A protein surface studded with charge is a hard place to build an interface. This site, on two helices and the loops beside them, offered several arginines and a few acids, with greasy side chains set between them. A binder had to pair those charges with opposite ones, satisfy the polar groups, and still cover the oily patches with side chains of the right shape.

The target was an FkbM family methyltransferase from Pseudomonadota, shown here as what may be a single domain.

Target sequence: MWLTEALAATLRPGMVFADVGANLGYFTLLAADLVGSQGRVHAFEPNPPIAGRLRRSVQVNGFAERVSLHECGLSDV

The binder was an antibody Fv, a heavy chain (H:) paired with a light chain (L:), each numbered sequentially from its first residue.

Starting binder: VH: DVQLKQSGSSLVQPSQSLSVTCTVSGFSLSFQRVHWVRQSPGKGLEWLGVIYLLGSTDYNAAFISRLSITKDNSKSQVFFKMNSLQARDTAIYYCARADYDIESDTGRVYWGQGTSVTVSS VL: DIQVTQTPSSLSASLGGKVTITCKTSQDIDKSVAWYQHKPGKGPRLLIHYASTLAPGIPSRFSGSGSGRDYSFSISNLEPEDIATYYCLQNYGRSTFGGGTKLEIK

Predicted structure:
């Protein structure tokens, strides 16, 4: 998957990443892993049922401290 | 099949180092983190650390000064090293992969078989 | 690191009975808690994740609940194979196991 390869080539520990339209969080979780404990991920997902499942996934994967989930679009922030 | 196979049991003298190799199959270390956990008579289960996709690590604060986790993705191997072992470090050491399937909302953990480490007194 | 206080440290109960184990955390962990069973000679077994969701193949007599800083785990209809040590694990930040609860069946 070309976007996965692009993120792995670009993101480094300590970076801040924004995942706009995070959906179920494939890229949110990948970015959270790549930026490490000193980095941060902002995930934007306006659909409440999907955002709820994303929050659950973020927490089960142990990324709750580094991921900020926003249940809105970027323009709504 | 997902498997994590650990190097065998060790007898270690006080102040010496422990090295455990976890060899994985059925998945790629480029896309999965690996955790280390130990079980000891004195403290039960303790989370020791994790190595992430690009090789960065997080360690339990109590172990950070003497713990090093590294890996070689091409060999499917994770290397656990802990220095300055004492009797209280006698434990079974595990590598593990925690998995979560968001579609079915199911969690699963794959464990290595454990490496029994005895620190002689 | 987030502190986890698990109580009690040991339990003794009768077959067919029910036990409850509690974990309290030093901060709100928003249900980022799992429960594990550990028996000698085996790796730990995941029972529950996200405070209340059963892992695959875990009988419904195991249950979990809680939110914020206070979490509970129960086993009903105790069977002999439930003799084990049980642990909670917070996974909100760097993982921390509770001190464990050794269950004996009398």
């Amino acid at each position: 998957m070309w976007l996965t390869e692009a993120l792995a080539a670009t993101l480094r520990p300590g970076m801040v990443f924004a995942d706009v339209g995070a959906n179920l969080g494939y890229f949110t979780l990948l970015a959270a892993d790549l930026v490490g404990s000193q980095g941060r991920v902002h995930a934007f997902e306006p659909n409440p049922p999907i955002a709820g499942r994303l929050r659950r996934s973020v927490q089960v994967n142990g990324f709750a401290e580094r991921v900020s989930l926003h249940e809105c679009g970027l323009s709504d922030v | 099949d997902v498997q994590l196979k650990q190097s065998g049991s060790s007898l270690v003298q006080p102040s010496q180092s422990l090295s455990v190799t976890c060899t994985v199959s059925g998945f790629s270390l480029s896309f999965q983190r690996v955790h280390w956990v130990r079980q000891s008579p004195g403290k039960g289960l303790e989370w020791l650390g994790v190595i992430y996709l690009l090789g960065s690590t997080d360690y339990n604060a109590a172990f950070i000064s003497r713990l090093s986790i590294t890996k070689d993705n091409s060999k499917s191997q994770v290397f656990f090293k802990m220095n300055s072992l004492q009797a209280r470090d006698t434990a079974i050491y595990y590598c593990a992969r925690a998995d979560y399937d968001i579609e079915s909302d199911t969690g699963r953990v794959y464990w290595g078989q454990g490496t029994s480490v005895t620190v002689s007194s | 690191d987030i502190q986890v206080t698990q109580t009690p440290s040991s339990l003794s109960a009768s077959l067919g009975g029910k036990v409850t184990i509690t974990c309290k955390t030093s901060q709100d962990i928003d249900k980022s808690v799992a429960w594990y069973q550990h028996k000698p000679g085996k790796g730990p077994r995941l029972l529950i994740h996200y405070a209340s969701t059963l892992a695959p193949g875990i009988p419904s007599r195991f249950s979990g609940s809680g939110s914020g800083r206070d979490y509970s785990f129960s086993i009903s209809n105790l069977e002999p194979e439930d003799i084990a040590t049980y642990y909670c694990l917070q996974n909100y930040g760097r993982s921390t196991f509770g001190g464990g609860t050794k269950l004996e069946i009398k």

All the structures, and every rise, fall or lack of change reported below, were computed estimates rather than measurements. Each candidate was built on the baseline, meaning the best design so far, and replaced it only if its predicted affinity rose.

The first candidate carried H:p.Arg33His, in the first heavy-chain loop. The arginine formed a salt bridge with target Asp33, a hydrogen bond with target Asn61, and a contact with target Phe63. Predicted affinity was essentially unchanged, and the baseline stayed. His33 gave up the salt bridge but hydrogen-bonded to the backbone of Asn61 and still touched Phe63, which probably made up for the lost charge pair.

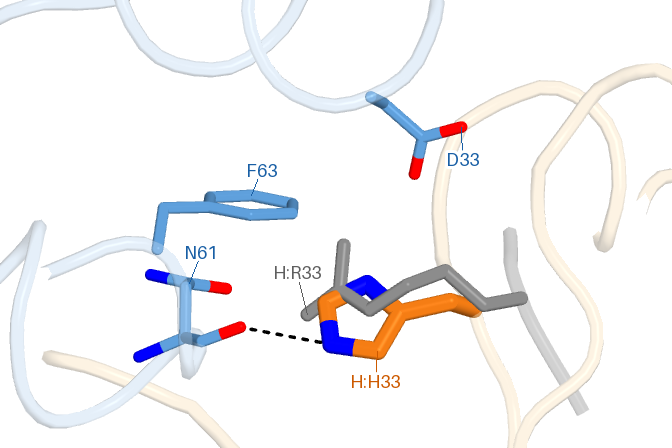
H:p.Arg33His beside target Asp33, Asn61 and Phe63, with the old side chain in gray, the new one in orange and the target residues in blue. Throughout, dashed lines are the polar contacts of just the one model drawn; some don't hold up in repeat predictions, and the text doesn't count them.

Next came H:p.Tyr100Phe, in the third heavy-chain loop, where the tyrosine lay against target Ser57 and Val60. The change left predicted affinity about level, so the baseline was kept. Phe100 held both contacts and added one with target Arg56. The two residues differ only by a hydroxyl, so the aromatic ring probably did most of the work here.

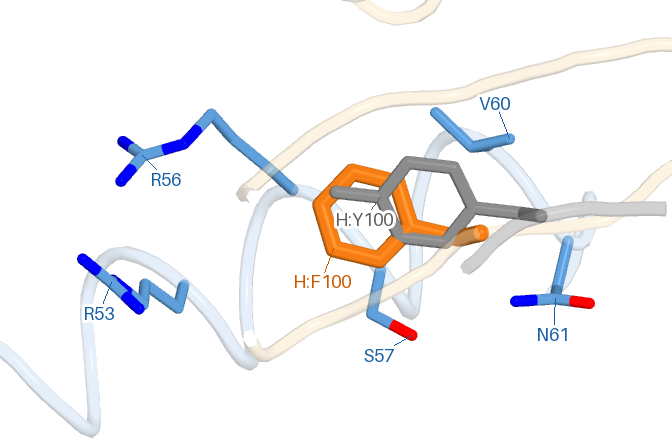
H:p.Tyr100Phe beside target Arg53, Arg56, Ser57, Val60 and Asn61.

H:p.Arg33Tyr returned to the arginine that bridged target Asp33 and bonded to Asn61. Predicted affinity fell, and the baseline held. Tyr33 still lay against Asn61 and Phe63, but it made neither a salt bridge nor a hydrogen bond. Histidine had also lost the salt bridge without a penalty, so the missing polar link to Asn61 is the likelier reason.

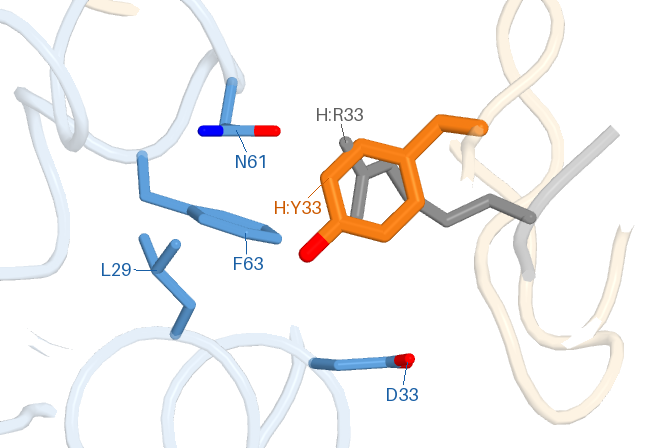
H:p.Arg33Tyr beside target Leu29, Asp33, Asn61 and Phe63.

The following candidate paired H:p.Tyr52Arg with H:p.Asp105Ser. Tyr52, in the second heavy-chain loop, touched target Asp33 and hydrogen-bonded to target Arg66, while Asp105 formed a salt bridge with target Arg56. Together the mutations lowered predicted affinity, and neither was carried forward. Arg52 gained a salt bridge with Asp33 but sat near the like-charged Arg66, and Ser105 had no lasting contact. Losing the acid opposite Arg56 may have hurt, though the pair cannot be separated.

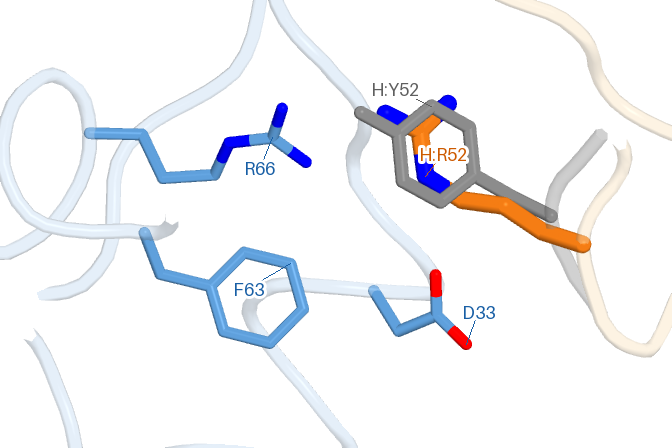
H:p.Tyr52Arg beside target Asp33, Phe63 and Arg66.

Three mutations then arrived together: H:p.Tyr52Asp, H:p.Ile102Gln and L:p.Asp30Tyr. Tyr52 had its contacts with Asp33 and Arg66; Ile102 nestled among target Leu24, Arg53 and Ser57; and light-chain Asp30 hydrogen-bonded to target Gln59. Predicted affinity dropped steeply, leaving the baseline in place. The model gave no trustworthy placement for this candidate, so no new contacts can be read and the cause stays open.

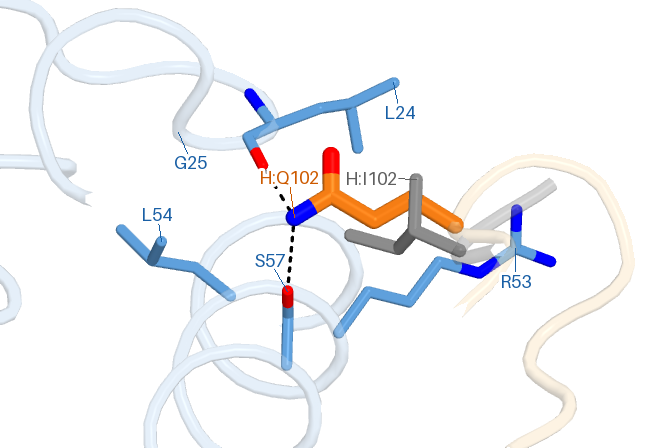
H:p.Ile102Gln beside target Leu24, Gly25, Arg53, Leu54 and Ser57.

H:p.Arg33Phe was tested alone, again replacing the arginine that engaged Asp33, Asn61 and Phe63. The result was a large fall in predicted affinity, and the baseline survived. Its predicted pose was too uncertain to interpret. Still, phenylalanine's side chain can neither pair with an acid nor hydrogen-bond, which plausibly suited this polar spot poorly.

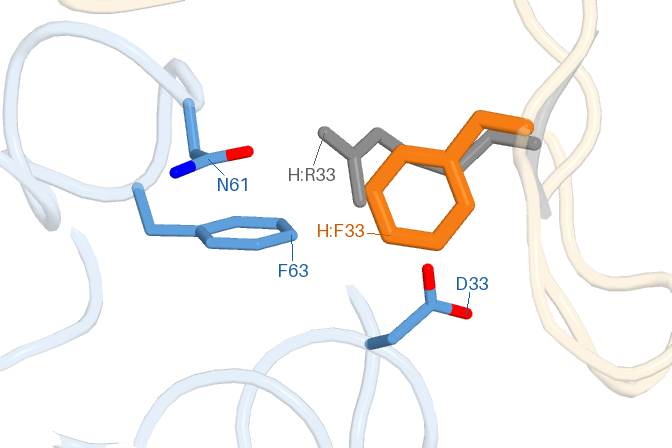
H:p.Arg33Phe, laid onto the earlier design's pose, beside target Asp33, Asn61 and Phe63.

Another triple combined H:p.Phe31Leu, H:p.Tyr52Asn and L:p.Ser32Asp. Phe31 had no steady contact with the target, Tyr52 reached Asp33 and Arg66, and light-chain Ser32 only grazed Gln59. Predicted affinity declined, so all three were dropped. Asn52 kept Asp33 but lost its bond to Arg66, Asp32 settled against Gln59, and Leu31 stayed idle. Nearby, H:Arg33 lost its polar links to Asp33 and Asn61, a likely part of the cost, whichever mutation caused it.

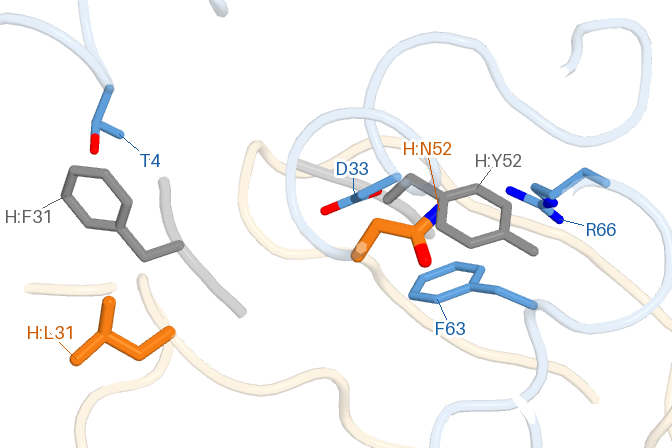
H:p.Tyr52Asn and H:p.Phe31Leu beside target Thr4, Asp33, Phe63 and Arg66.

On the light chain, L:p.Ser32Glu, L:p.Tyr50Trp and L:p.Gly93Leu were combined. Tyr50 covered target Arg56, Gln59 and Val60, while Ser32 and Gly93 made only slight contact with Gln59 and target Glu65. This candidate, too, fell in predicted affinity and was set aside. With no reliable pose, the blame cannot be assigned.

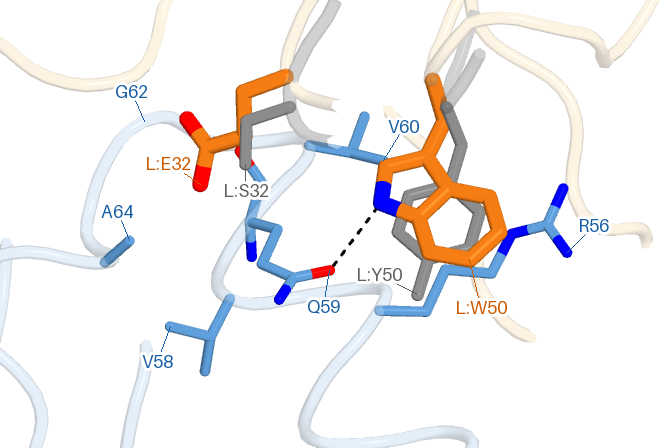
L:p.Tyr50Trp and L:p.Ser32Glu beside target Arg56, Val58, Gln59, Val60, Gly62 and Ala64.

H:p.Arg33Phe reappeared with H:p.Tyr100Trp, which enlarged the ring resting on Ser57 and Val60. Predicted affinity went down, and the baseline remained. The binding pose was again unclear. Since Phe33 had already done badly alone, this result says little about Trp100.

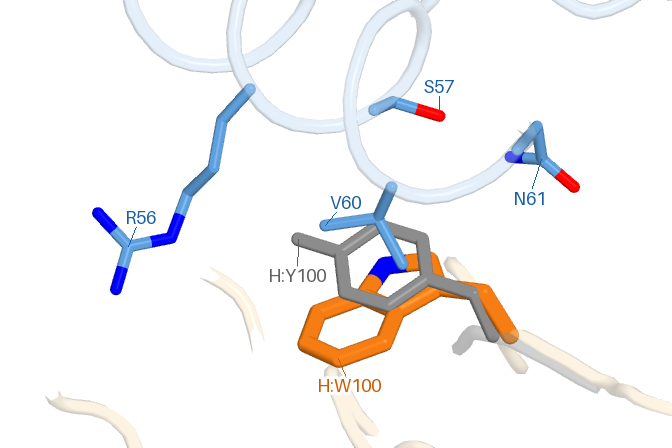
H:p.Tyr100Trp, laid onto the earlier design's pose, beside target Arg56, Ser57, Val60 and Asn61.

In the next candidate, H:p.Leu53Tyr joined L:p.Ser32Thr and L:p.Asn91His. Leu53 touched target Asp33 and hydrogen-bonded to it through its own backbone; Asn91 bonded to the backbone of Val60; Ser32 lay at the edge of Gln59. Predicted affinity decreased, and the baseline did not move. Tyr53 actually gained contacts with Leu29 and Phe63 and a hydrogen bond to Asn61, and His91 switched to the backbone of Gln59. But H:Arg33 lost its salt bridge, so the bulkier ring may have gained its contacts at a neighbor's expense.

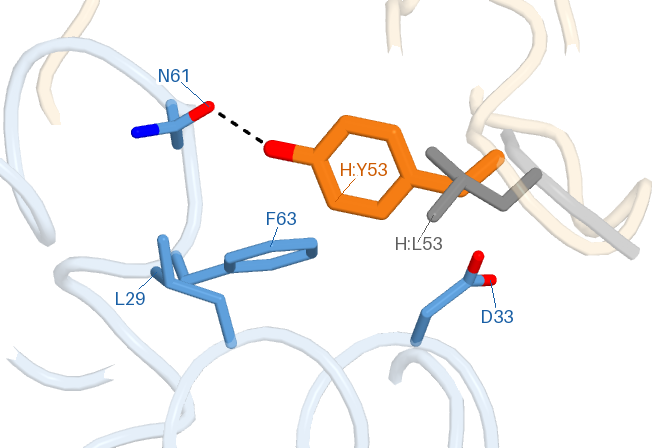
H:p.Leu53Tyr, with the old binder laid onto the new pose, beside target Leu29, Asp33, Asn61 and Phe63.

H:p.Tyr52Phe, H:p.Ser56Leu and L:p.Ser32Arg followed as a set. Tyr52 had its bond to Arg66, Ser56 brushed target Pro13, and Ser32 sat near Gln59. Predicted affinity fell heavily, and none of the three was kept. No dependable pose emerged; Phe52 lacked the hydroxyl that could bond to Arg66, but the set does not show how much that mattered.

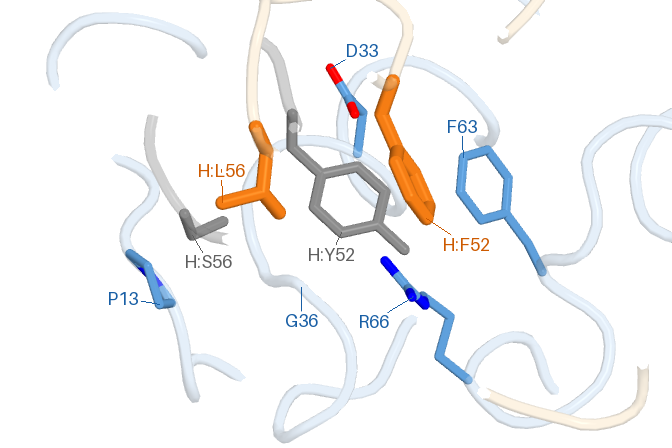
H:p.Tyr52Phe and H:p.Ser56Leu beside target Pro13, Asp33, Gly36, Phe63 and Arg66.

H:p.Tyr52Ala and H:p.Leu53Ala trimmed two neighbors to small stubs, removing the tyrosine's contacts with Asp33 and Arg66 and the leucine's bulk against Asp33. Predicted affinity held steady, and the baseline was retained. Ala53 preserved the backbone hydrogen bond to Asp33, which needs no particular side chain. H:Asp58, however, lost its links to target Ser37 and Arg66, so the contacts do not fully explain the even result.

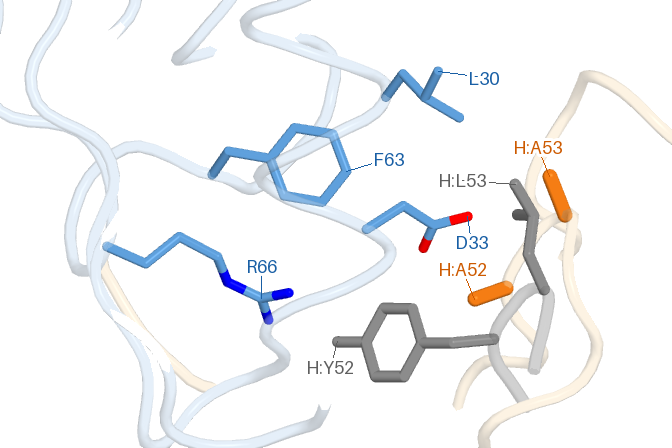
H:p.Tyr52Ala and H:p.Leu53Ala beside target Leu30, Asp33, Phe63 and Arg66.

L:p.Lys31Tyr was a single mutation in the first light-chain loop, at a lysine with no steady target contact. Predicted affinity rose, and Tyr31 became part of a new baseline. The tyrosine did not touch the target either. Elsewhere, H:Phe31 met target Thr4 and H:Tyr52 met target Gly36, while H:Asp58 lost its salt bridge with Arg66. These shifts do not clearly account for the gain.

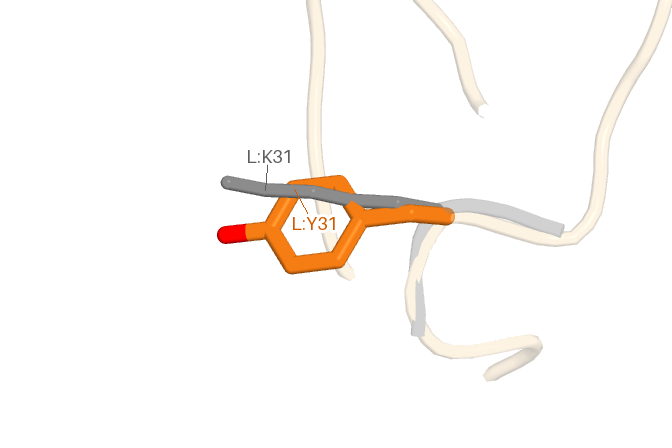
L:p.Lys31Tyr, with no target residue close enough to be drawn.

On that baseline, H:p.Ser30Gly was joined by H:p.Asp105Glu. Ser30 made no steady contact, and Asp105 paired with Arg56. Predicted affinity rose again, and both mutations were carried forward. Glu105 lay against Arg53 and Arg56 and formed a salt bridge with Arg53, while Gly30 touched nothing. Glutamate's longer side chain may have let the acid serve both arginines, but Gly30's share was not isolated.

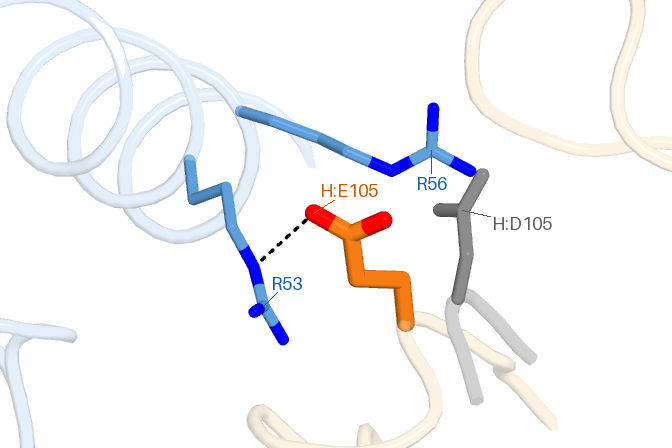
H:p.Asp105Glu beside target Arg53 and Arg56.

H:p.Arg33His was then combined with L:p.Asn91Phe. In this baseline Arg33 bridged Asp33 and hydrogen-bonded to Asn61, and Asn91 bonded to the backbone of Val60. Predicted affinity plunged, and the baseline was unaltered. His33 kept a hydrogen bond to Asn61, whereas Phe91 lay on Gln59 and Val60 with no hydrogen bond. His33 alone had been neutral on the starting design, so suspicion falls on Phe91, without proof.

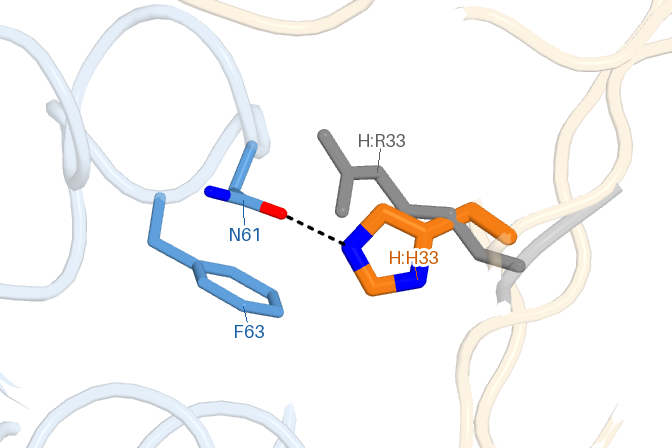
H:p.Arg33His, with the old binder laid onto the new pose, beside target Asn61 and Phe63.

H:p.Leu54Ile and L:p.Tyr92Phe made the next pair. Leu54 rested on target Arg12, Pro13 and Leu34, and Tyr92 on Ala64 and Glu65. Predicted affinity slipped below the baseline, which stood. Phe92 kept both its contacts, but Ile54 lost Leu34. Isoleucine's different branching may have fitted that greasy neighbor less well, although the two mutations were never separated.

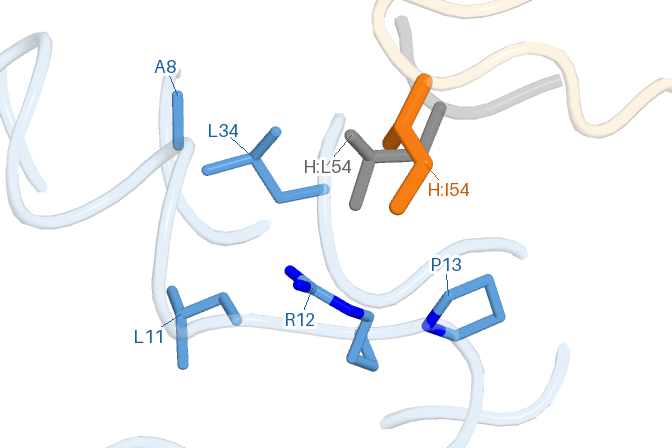
H:p.Leu54Ile beside target Ala8, Leu11, Arg12, Pro13 and Leu34.

H:p.Arg33His came back with H:p.Gly107Leu and L:p.Gly93Pro. Arg33 held Asp33 and Asn61, Gly107 had no steady contact, and Gly93 just reached Glu65. Predicted affinity climbed, and all three entered the baseline. His33 hydrogen-bonded to Asn61, Pro93 rested on Glu65, and Leu107 came only near Val60. H:Phe31 also swung onto target Tyr26, Leu29 and Leu30; covering those greasy residues probably helped, though no single mutation can claim the gain.

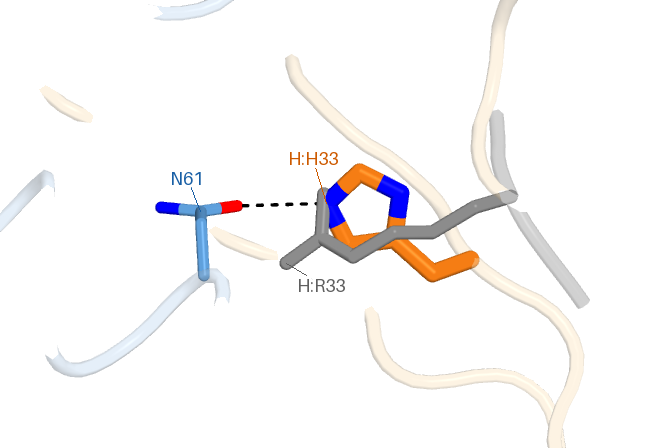
H:p.Arg33His, with the old binder laid onto the new pose, beside target Asn61.

The next candidate joined H:p.Tyr52Arg, L:p.Tyr50Lys and L:p.Arg94Ile. Tyr52 now lay on Phe63 and Arg66, Tyr50 on Arg56 and Val60, and Arg94 formed a salt bridge with Glu65. Predicted affinity collapsed, and the baseline was preserved. Arg52 hydrogen-bonded to the backbones of Asn61 and Gly62 but crowded the like-charged Arg66; Lys50 kept its contacts; Ile94 made none. The lost charge pair at Glu65 and the repulsion at Arg66 are likely contributors.

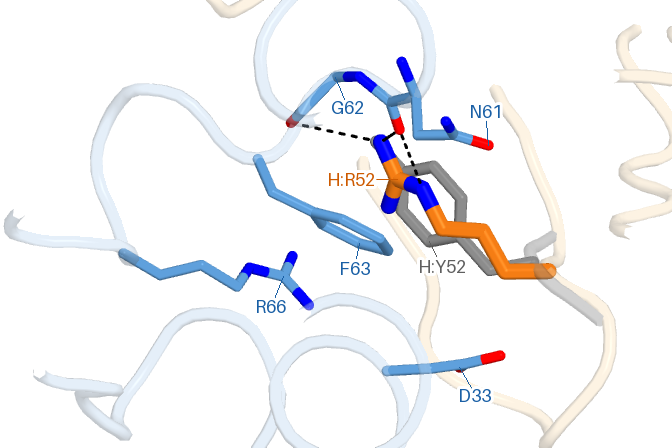
H:p.Tyr52Arg beside target Asp33, Asn61, Gly62, Phe63 and Arg66.

The best design overall was therefore the baseline with heavy-chain Gly30, His33, Glu105 and Leu107 and light-chain Tyr31 and Pro93. Its predicted affinity was far above that of the starting design.

Final binder: VH: DVQLKQSGSSLVQPSQSLSVTCTVSGFSLGFQHVHWVRQSPGKGLEWLGVIYLLGSTDYNAAFISRLSITKDNSKSQVFFKMNSLQARDTAIYYCARADYDIESETLRVYWGQGTSVTVSS VL: DIQVTQTPSSLSASLGGKVTITCKTSQDIDYSVAWYQHKPGKGPRLLIHYASTLAPGIPSRFSGSGSGRDYSFSISNLEPEDIATYYCLQNYPRSTFGGGTKLEIK

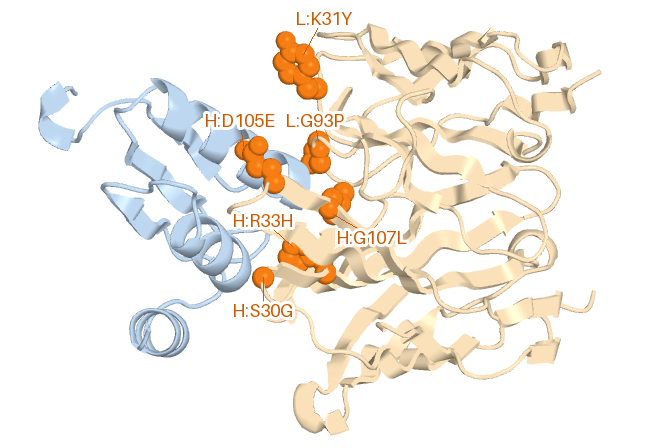
The whole final complex, with the target in pale blue, the binder in pale orange, and the side chains that differ from the start as orange spheres.

Taken together, the predictions favored a binder that matched this target's charges and covered its greasy patches. At H:33 they favored a side chain that could hydrogen-bond to Asn61: arginine and histidine served, while tyrosine and phenylalanine fell. At H:105 they favored an acid facing Arg53 and Arg56, with glutamate in a winning pair and serine in a losing one. H:100 called for an aromatic ring, and tyrosine and phenylalanine ranked alike.

H:Phe31 and H:Leu54 covered the leucines of the helix, and replacements at both appeared only in losing groups. H:53 served mainly through its backbone bond to Asp33, so alanine was tolerated. H:Tyr52 was less clear: arginine, asparagine, aspartate and phenylalanine all sat in losing groups, yet alanine, paired with Ala53, was neutral.

On the light chain, Tyr31 was the one gain isolated to a single mutation, though its contacts did not explain it. The predictions also favored keeping Tyr50 over Arg56 and Val60, Asn91 bonded to the backbone of Val60, and Arg94 paired with Glu65, with proline beside it at 93; the evidence for these came from combined mutations. What they advised against was added positive charge near Arg66, loss of the acid opposite Arg53 and Arg56, and purely greasy side chains where Asn61 or the Val60 backbone offered a hydrogen bond.